Q: What is the target, and where does the binder sit?

A: It is a CENP-V/GFA domain-containing protein from Colletotrichum, or possibly one domain of it. A helical minibinder of 63 residues lies across a site made of a tryptophan-bearing helix, several strands and loops, and the target's C-terminal tail.

Q: Then these are the starting sequences.

Target: MGLKGSCMCQGIKYESSGAFIFDQPGWAAGWDLIRGTEQPLTRDVTEEPKTTALCHCLDCQKWTGSAFTPNAVVSRTAFKVTQGTPDYPVHDLTCEPKSYDVIGDSGKVNRHYFCPTCGSSLYTELDIWPDLTCIKAGGLDEGRAELDGKPAAEIYCKRRVSYLTGIPGVNQAEGLE

Starting binder: GTDFLKDMSDAELSDFSVALVALLWQNRPKSGDSPSERAARQELRRRIRALMAAVQRVREDRQ

Predicted structure:
């Protein structure tokens, strides 16, 4: 199912294309390198793709004014801004995503994109993971069902506020992974 | 090796990176793991990270 999201003022819209197929024929060599003789890796990967995560990092907390951010991680090439660009402006307002860039724990740049009109956080680009886009999932209009179940992970858990506890059964990472 | 990555398009590499992140998150060591299970999972994770780094190098070489 495809994802569609927007900012609060509706000046910016974005999409991520639909179905993600984990078991592609060209990936077999990669799976062999990872698992060696381990049998059910493809079953573990393809049974239900879960690329959602709760991020407890301090930058997310400060940027959004919240205890954590929900994230839907998508392929960079499948993600596009569909409204709020020079080619697709809003009515009589020009509204483009603007970034605020910070150096993450890795020493690589993290670009935090937001709507300059209403301030909504939209998505993050992490140079340590240049092939991915991290959608701030609170902005999703379609595909929100991806948020209804348990996330695949909680990350930067060393920064989780003390009044929250980890979700039972969800992998807890001290940092990004 | 990782030469097979050079045959992937940018879109295929990006999709593969998402799969690798999902595997990395799904294979965190668990508190109930025996010492041998923990070691095997740690090795699996090392291989996943190495492959993620190889993907990034292929993308960088194309730029």
């Amino acid at each position: 199912m495809g994802l569609k999201g927007s900012c609060m003022c509706q000046g910016i819209k974005y999409e991520s294309s639909g179905a993600f197929i984990f078991d592609q024929p060209g990936w077999a060599a990669g799976w062999d390198l990872i698992r060696g003789t381990e049998q059910p890796l493809t079953r573990d990967v393809t049974e239900e793709p879960k690329t959602t995560a709760l991020c407890h990092c301090l930058d997310c907390q400060k940027w959004t004014g919240s205890a954590f951010t929900p994230n839907a991680v998508v392929s960079r090439t499948a993600f596009k801004v569909t409204q709020g660009t020079p080619d697709y402006p809003v009515h009589d307002l020009t509204c483009e995503p603007k970034s605020y860039d910070v150096i993450g724990d890795s020493g690589k740049v993290n670009r935090h994109y937001f709507c300059p009109t209403c301030g909504s956080s939209l998505y993050t680009e992490l140079d340590i993971w240049p092939d991915l886009t991290c959608i701030k999932a609170g902005g999703l209009d379609e595909g929100r069902a991806e948020l209804d179940g348990k996330p695949a992970a909680e990350i930067y858990c060393k920064r989780r506020v003390s009044y929250l506890t980890g979700i039972p059964g969800v992998n807890q990472a001290e940092g990004l992974e | 090796g990782t030469d097979f990555l050079k045959d992937m398009s940018d879109a295929e590499l990006s999709d593969f990176s998402v799969a690798l992140v999902a595997l990395l998150w799904q294979n965190r060591p668990k508190s109930g793991d025996s010492p041998s299970e923990r070691a095997a999972r740690q090795e699996l994770r090392r291989r996943i990270r190495a492959l993620m780094a190889a993907v990034q190098r292929v993308r960088e070489d194309r730029q």

What kind of evidence is there?

A: All structures and binding outcomes here are computed predictions, not measurements. Each variant is compared with the working design, the best one so far.

Q: What does R49H, in helix 3, do?

A: It is predicted to be neutral. The binder's Arg49 forms a salt bridge with the target's terminal Glu177. Histidine still rests against that residue and hydrogen-bonds to it, which may be an adequate substitute. The starting design stays.

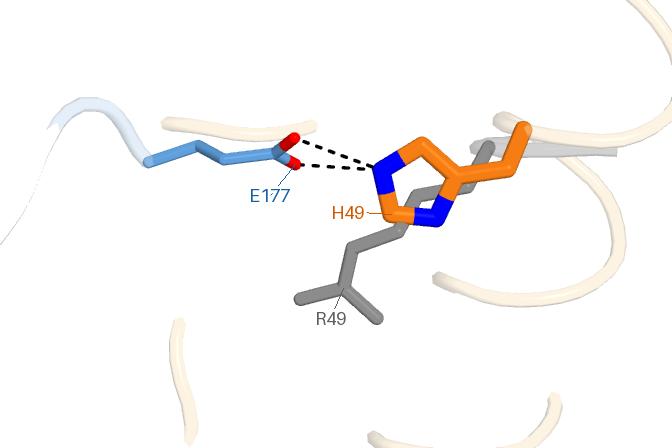
R49H beside the target's Glu177, with the old side chain gray, the new one orange and target residues blue. Dashes in these pictures mark polar contacts in a single prediction; a bond that most other predictions lack is treated as absent in the text.

Q: And S14A, in helix 2?

A: This swap is predicted to be tolerated, without displacing the working design. Serine lies against the target's Thr77, and alanine touches both Thr77 and Asp131. The hydroxyl seems dispensable here.

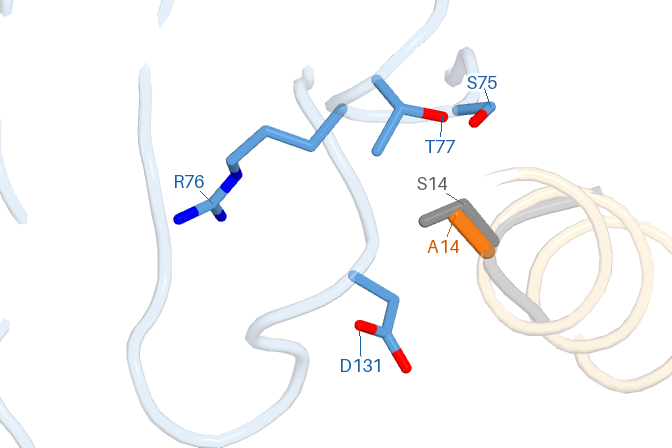
S14A with the target's Ser75, Arg76, Thr77 and Asp131.

Q: What about reversing a charge with R47E?

A: Predicted affinity decreases. The binder's Arg47 packs against the target's Ile34 and donates a hydrogen bond to its backbone. Glutamate cannot donate that bond and only grazes the target's Arg35. The binder shifts, and its Phe4 leaves the target's Ala29 and Gly30, suggesting that arginine helps hold this edge in place.

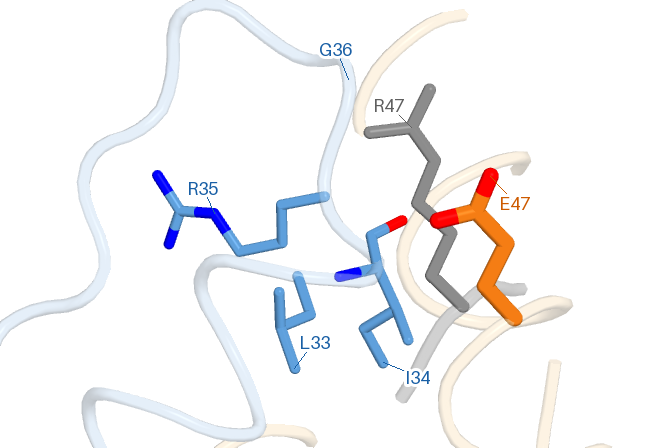
R47E with the target's Leu33, Ile34, Arg35 and Gly36.

Q: How does D10E fare?

A: It is predicted to be neutral. Both acids only brush the target's Thr77, so the extra methylene has little to act on. Aspartate stays.

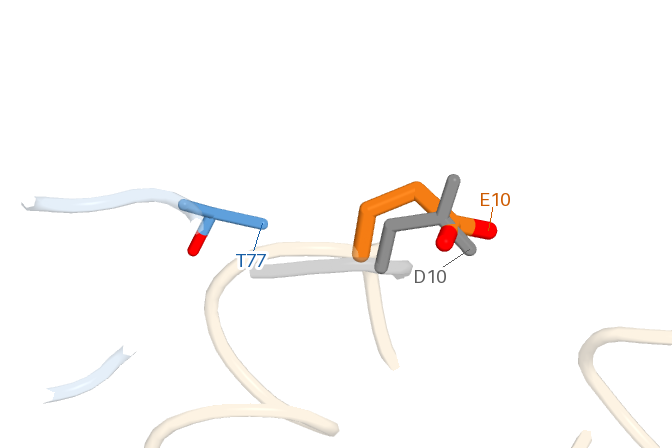
D10E near the target's Thr77.

Q: What happens with V55N, in helix 3?

A: It is expected to reduce affinity. Neither side chain has much contact with the target, beyond skimming Asp131, so local contacts don't explain this. The binder moves, and its Met8 and Ala19 lose the target's Trp27 and Phe22, respectively. Perhaps valine supports the binder's own fold.

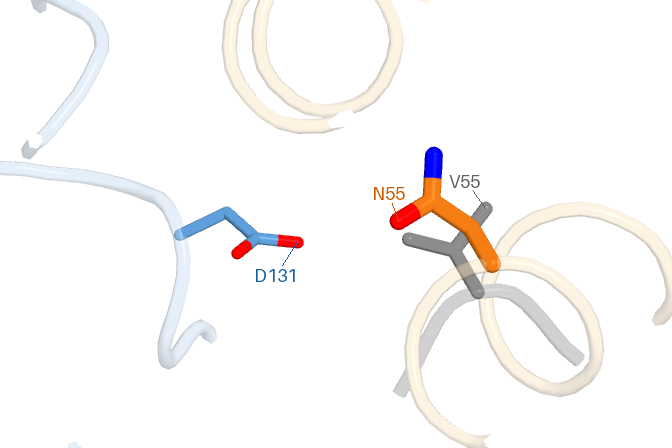
V55N near the target's Asp131.

Q: And R59N, further along that helix?

A: This one is predicted to be deleterious. The binder's Arg59 makes a salt bridge with the target's Asp131, which the shorter, uncharged asparagine cannot. In a shifted pose it hydrogen-bonds to the target's Tyr156 instead, while the binder's Met8 and Asp15 lose the target's Trp27. The charge pair probably helps set the binder's position.

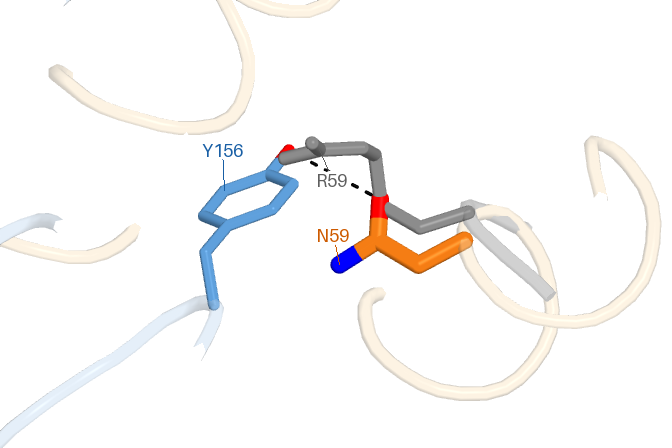
R59N with the target's Tyr156, the old binder laid onto the new pose.

Q: What comes of E12K?

A: Predicted affinity is about unchanged. Glutamate hardly reaches the target's Trp27, whereas lysine lies against it and hydrogen-bonds to the backbone of the target's Pro25. Added contacts need not bring a gain, and the swap is not kept.

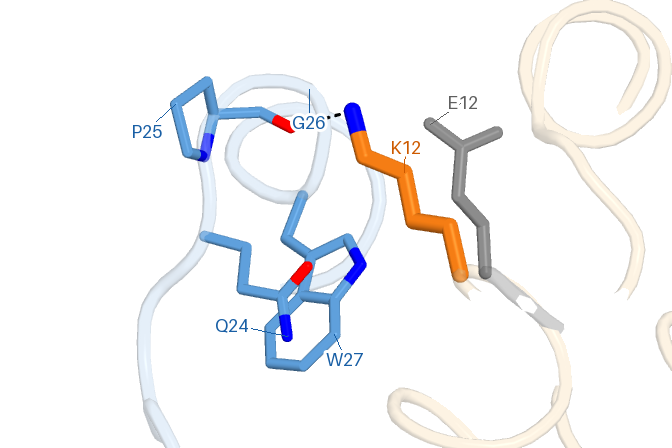
E12K with the target's Gln24, Pro25, Gly26 and Trp27.

Q: What about D15W, in helix 2?

A: It is predicted to be severely damaging. The binder's Asp15 sits against the target's Phe20 and Trp27 and hydrogen-bonds to its Ser75. The variant has no reliable modelled pose, so its contacts are unknown. A plausible reading is that the indole is too large and cannot replace aspartate's bond.

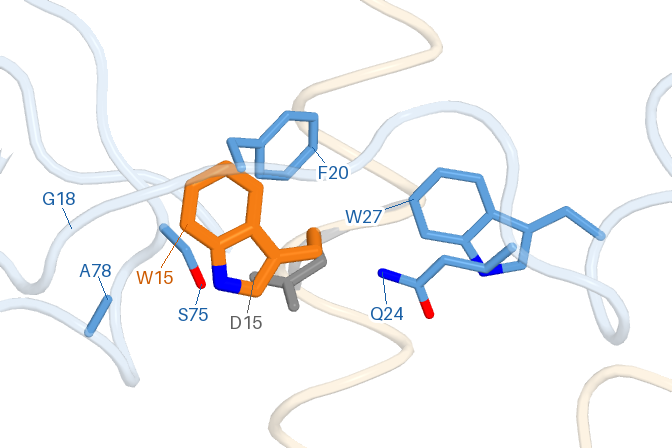
D15W laid onto the earlier design's pose, with the target's Phe20, Gln24, Trp27 and Ser75 among the residues drawn.

Q: And A11L, one turn earlier?

A: Predicted affinity decreases sharply. Alanine only just meets the target's Ser75 and Thr77, and with leucine the binder cannot be placed with confidence. Light contact need not mean spare room: the helix may pass too close here for a larger side chain.

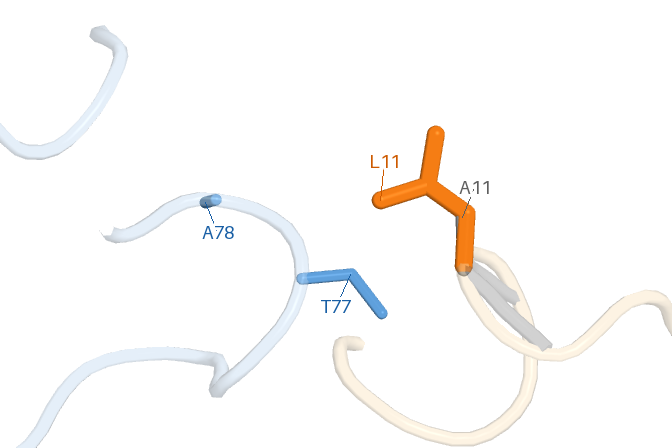
A11L laid onto the earlier design's pose, with the target's Thr77 and Ala78.

Q: Does L13I make a difference?

A: It is predicted to be neutral. Either isomer makes only glancing contact with the target's Asp131, so the position of the branch seems to matter little. Leucine remains.

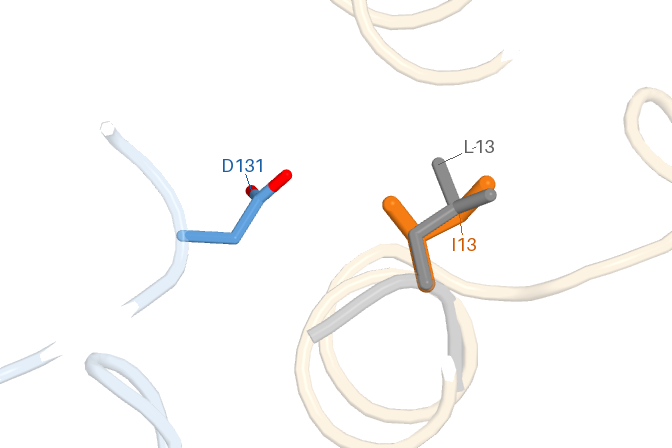
L13I near the target's Asp131.

Q: How about L51N, in helix 3?

A: The swap is expected to reduce affinity. The binder's Leu51 covers Gly30 and Ile34 on the target's helix. No trustworthy pose emerges for asparagine, but a polar amide is probably a poor partner for that nonpolar patch.

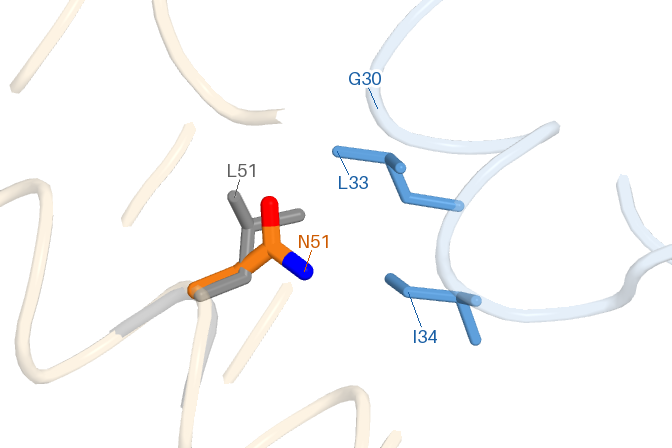
L51N laid onto the earlier design's pose, with the target's Gly30, Leu33 and Ile34.

Q: And the same exchange in helix 2, L24N?

A: Here it is predicted to be tolerated, though it is not carried forward. Leucine leans on the target's Glu177, and asparagine almost loses touch with it. Packing against a charged terminal residue may simply be worth less than covering a hydrophobic patch.

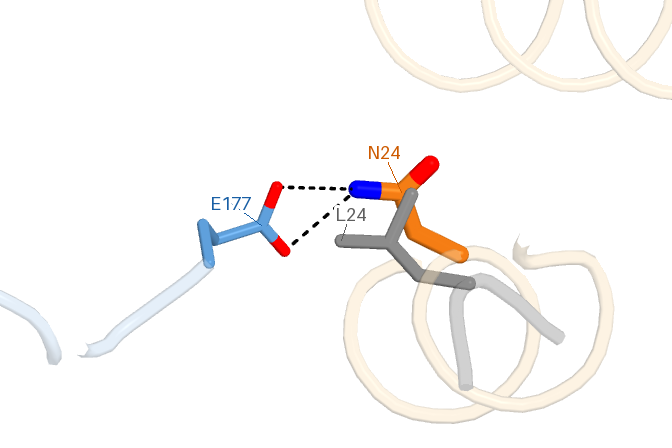
L24N beside the target's Glu177.

Q: What does R45K do?

A: It is predicted to be beneficial, and this variant becomes the working design. Arginine makes a salt bridge with the target's Glu177 and a hydrogen bond to its backbone; lysine keeps only the backbone bond. Meanwhile the binder's Ala19 gains contact with the target's Trp31, and the binder's Arg28 moves its hydrogen bond from the backbone of the target's Gln172 to that of Gly169. The local contacts don't explain the gain, which may come from this resettling.

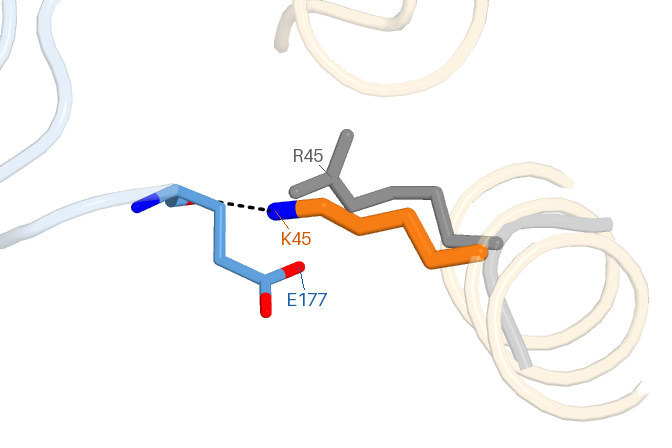
R45K beside the target's Glu177.

Q: With Lys45 in the binder, what about Q26E?

A: Predicted affinity increases. Glutamine hydrogen-bonds to the backbone of the target's Glu48 and touches Pro49. Glutamate instead forms a salt bridge with the target's Arg43. The two side chains are nearly the same size, so the new charge pairing is the likely reason. The working design now carries R45K+Q26E.

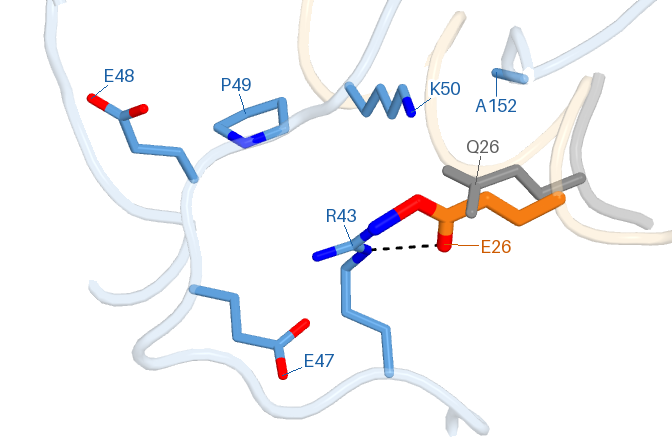
Q26E with the target's Arg43, Glu48 and Pro49 among the residues drawn.

Q: How does L44M, in helix 3, compare with that?

A: It is predicted to be neutral. The binder's Leu44 packs against the target's Ile34. Methionine preserves this and also reaches the target's Leu41, so one sizeable nonpolar side chain seems about as good as the other. Leucine is retained.

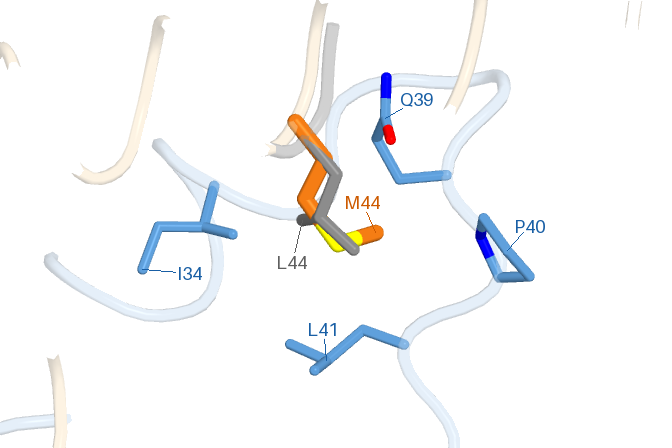
L44M with the target's Ile34, Gln39, Pro40 and Leu41.

Q: And L44A, at the same position?

A: That is predicted to be deleterious. Alanine loses the target's Ile34 and scarcely touches its Thr37. The binder's Lys45 gains a salt bridge to the target's Glu177, apparently without making up the loss. Together with methionine, this suggests position 44 needs enough nonpolar length to reach Ile34.

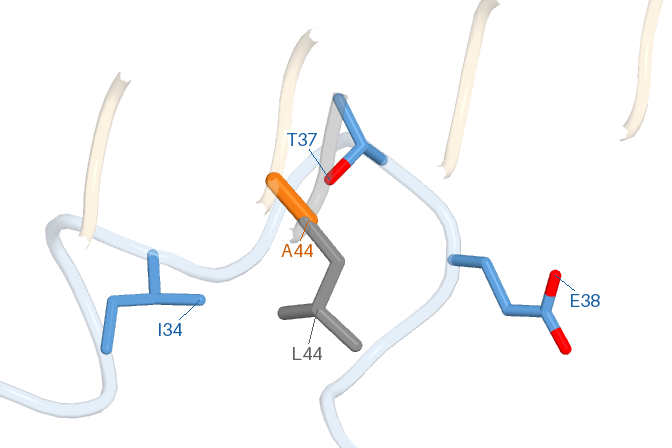
L44A with the target's Ile34, Thr37 and Glu38.

Q: What happens with V18W, in the middle of helix 2?

A: It is expected to reduce affinity greatly. Valine nestles among the target's Phe20, Thr51, Val74, Ser75 and Leu132. Tryptophan touches all of these and Val73 too, but its neighbours lose contacts: the binder's Ser14, Ser17 and Trp25 part from the target's Ser75, Leu132 and Thr51, respectively. The ring probably overfills a pocket that valine already fits.

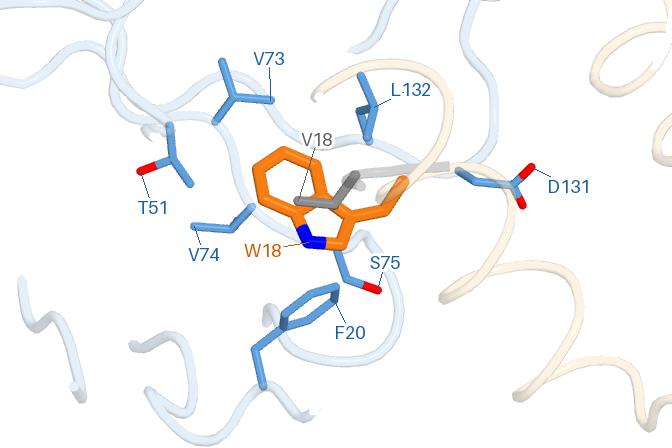
V18W with the target's Phe20, Thr51, Val73, Val74, Ser75, Asp131 and Leu132.

Q: And R28I, in the loop after helix 2?

A: It is predicted to be advantageous, and is adopted. Arginine lies along the target's Gly169, Val170 and Asn171, hydrogen-bonding to the Gly169 backbone. Isoleucine gives up that bond and packs against the target's Asn171, Gln172 and Ala173. The binder's Trp25 also gains contact with the target's Glu177, as does its Lys45, with a salt bridge. A compact nonpolar side chain may let the target's tail settle more snugly.

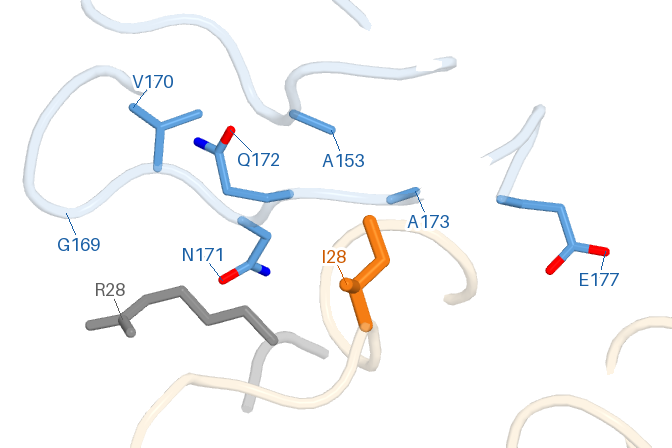
R28I with the target's Gly169 through Ala173, plus Ala153 and Glu177.

Q: Which design is best overall?

A: The one carrying R45K+Q26E+R28I. Its predicted affinity is far higher than that of the start, and its interface is modelled with confidence.

Final binder: GTDFLKDMSDAELSDFSVALVALLWENIPKSGDSPSERAARQELKRRIRALMAAVQRVREDRQ

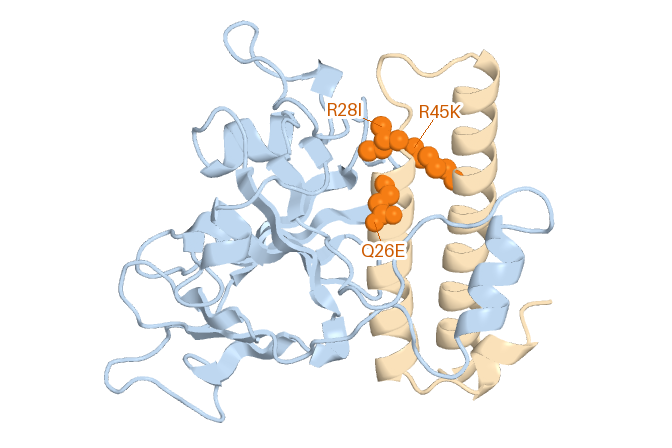
The final complex, with the target pale blue, the binder pale orange and the side chains that differ from the start as orange spheres.

Q: So what does this target want from a binder?

A: The predictions favor a closely fitting helix 2. The binder's Val18 fills the pocket by the target's Phe20 and Leu132, Asp15 bonds to the target's Ser75, and Ala11 stays small. Bulky swaps at these positions bring the largest predicted losses. The binder's Trp25 lies among the target's Val73, Trp129 and Ile155, and its Phe16 against the target's Trp27 and Trp31. Both look central, though neither is varied.

On helix 3, the predictions favor sizeable nonpolar side chains at 44 and 51 to cover the target's Ile34, arginine at 47 for the backbone there, and arginine at 59 opposite the target's Asp131. They disfavor alanine at 44, glutamate at 47 and asparagine at 51, 55 or 59.

The predicted gains come from glutamate at 26, facing the target's Arg43, and from isoleucine at 28 and lysine at 45, both along the target's tail. Binder positions 10, 12, 13, 14, 24 and 49 accept the swaps tried, with no clear predicted benefit.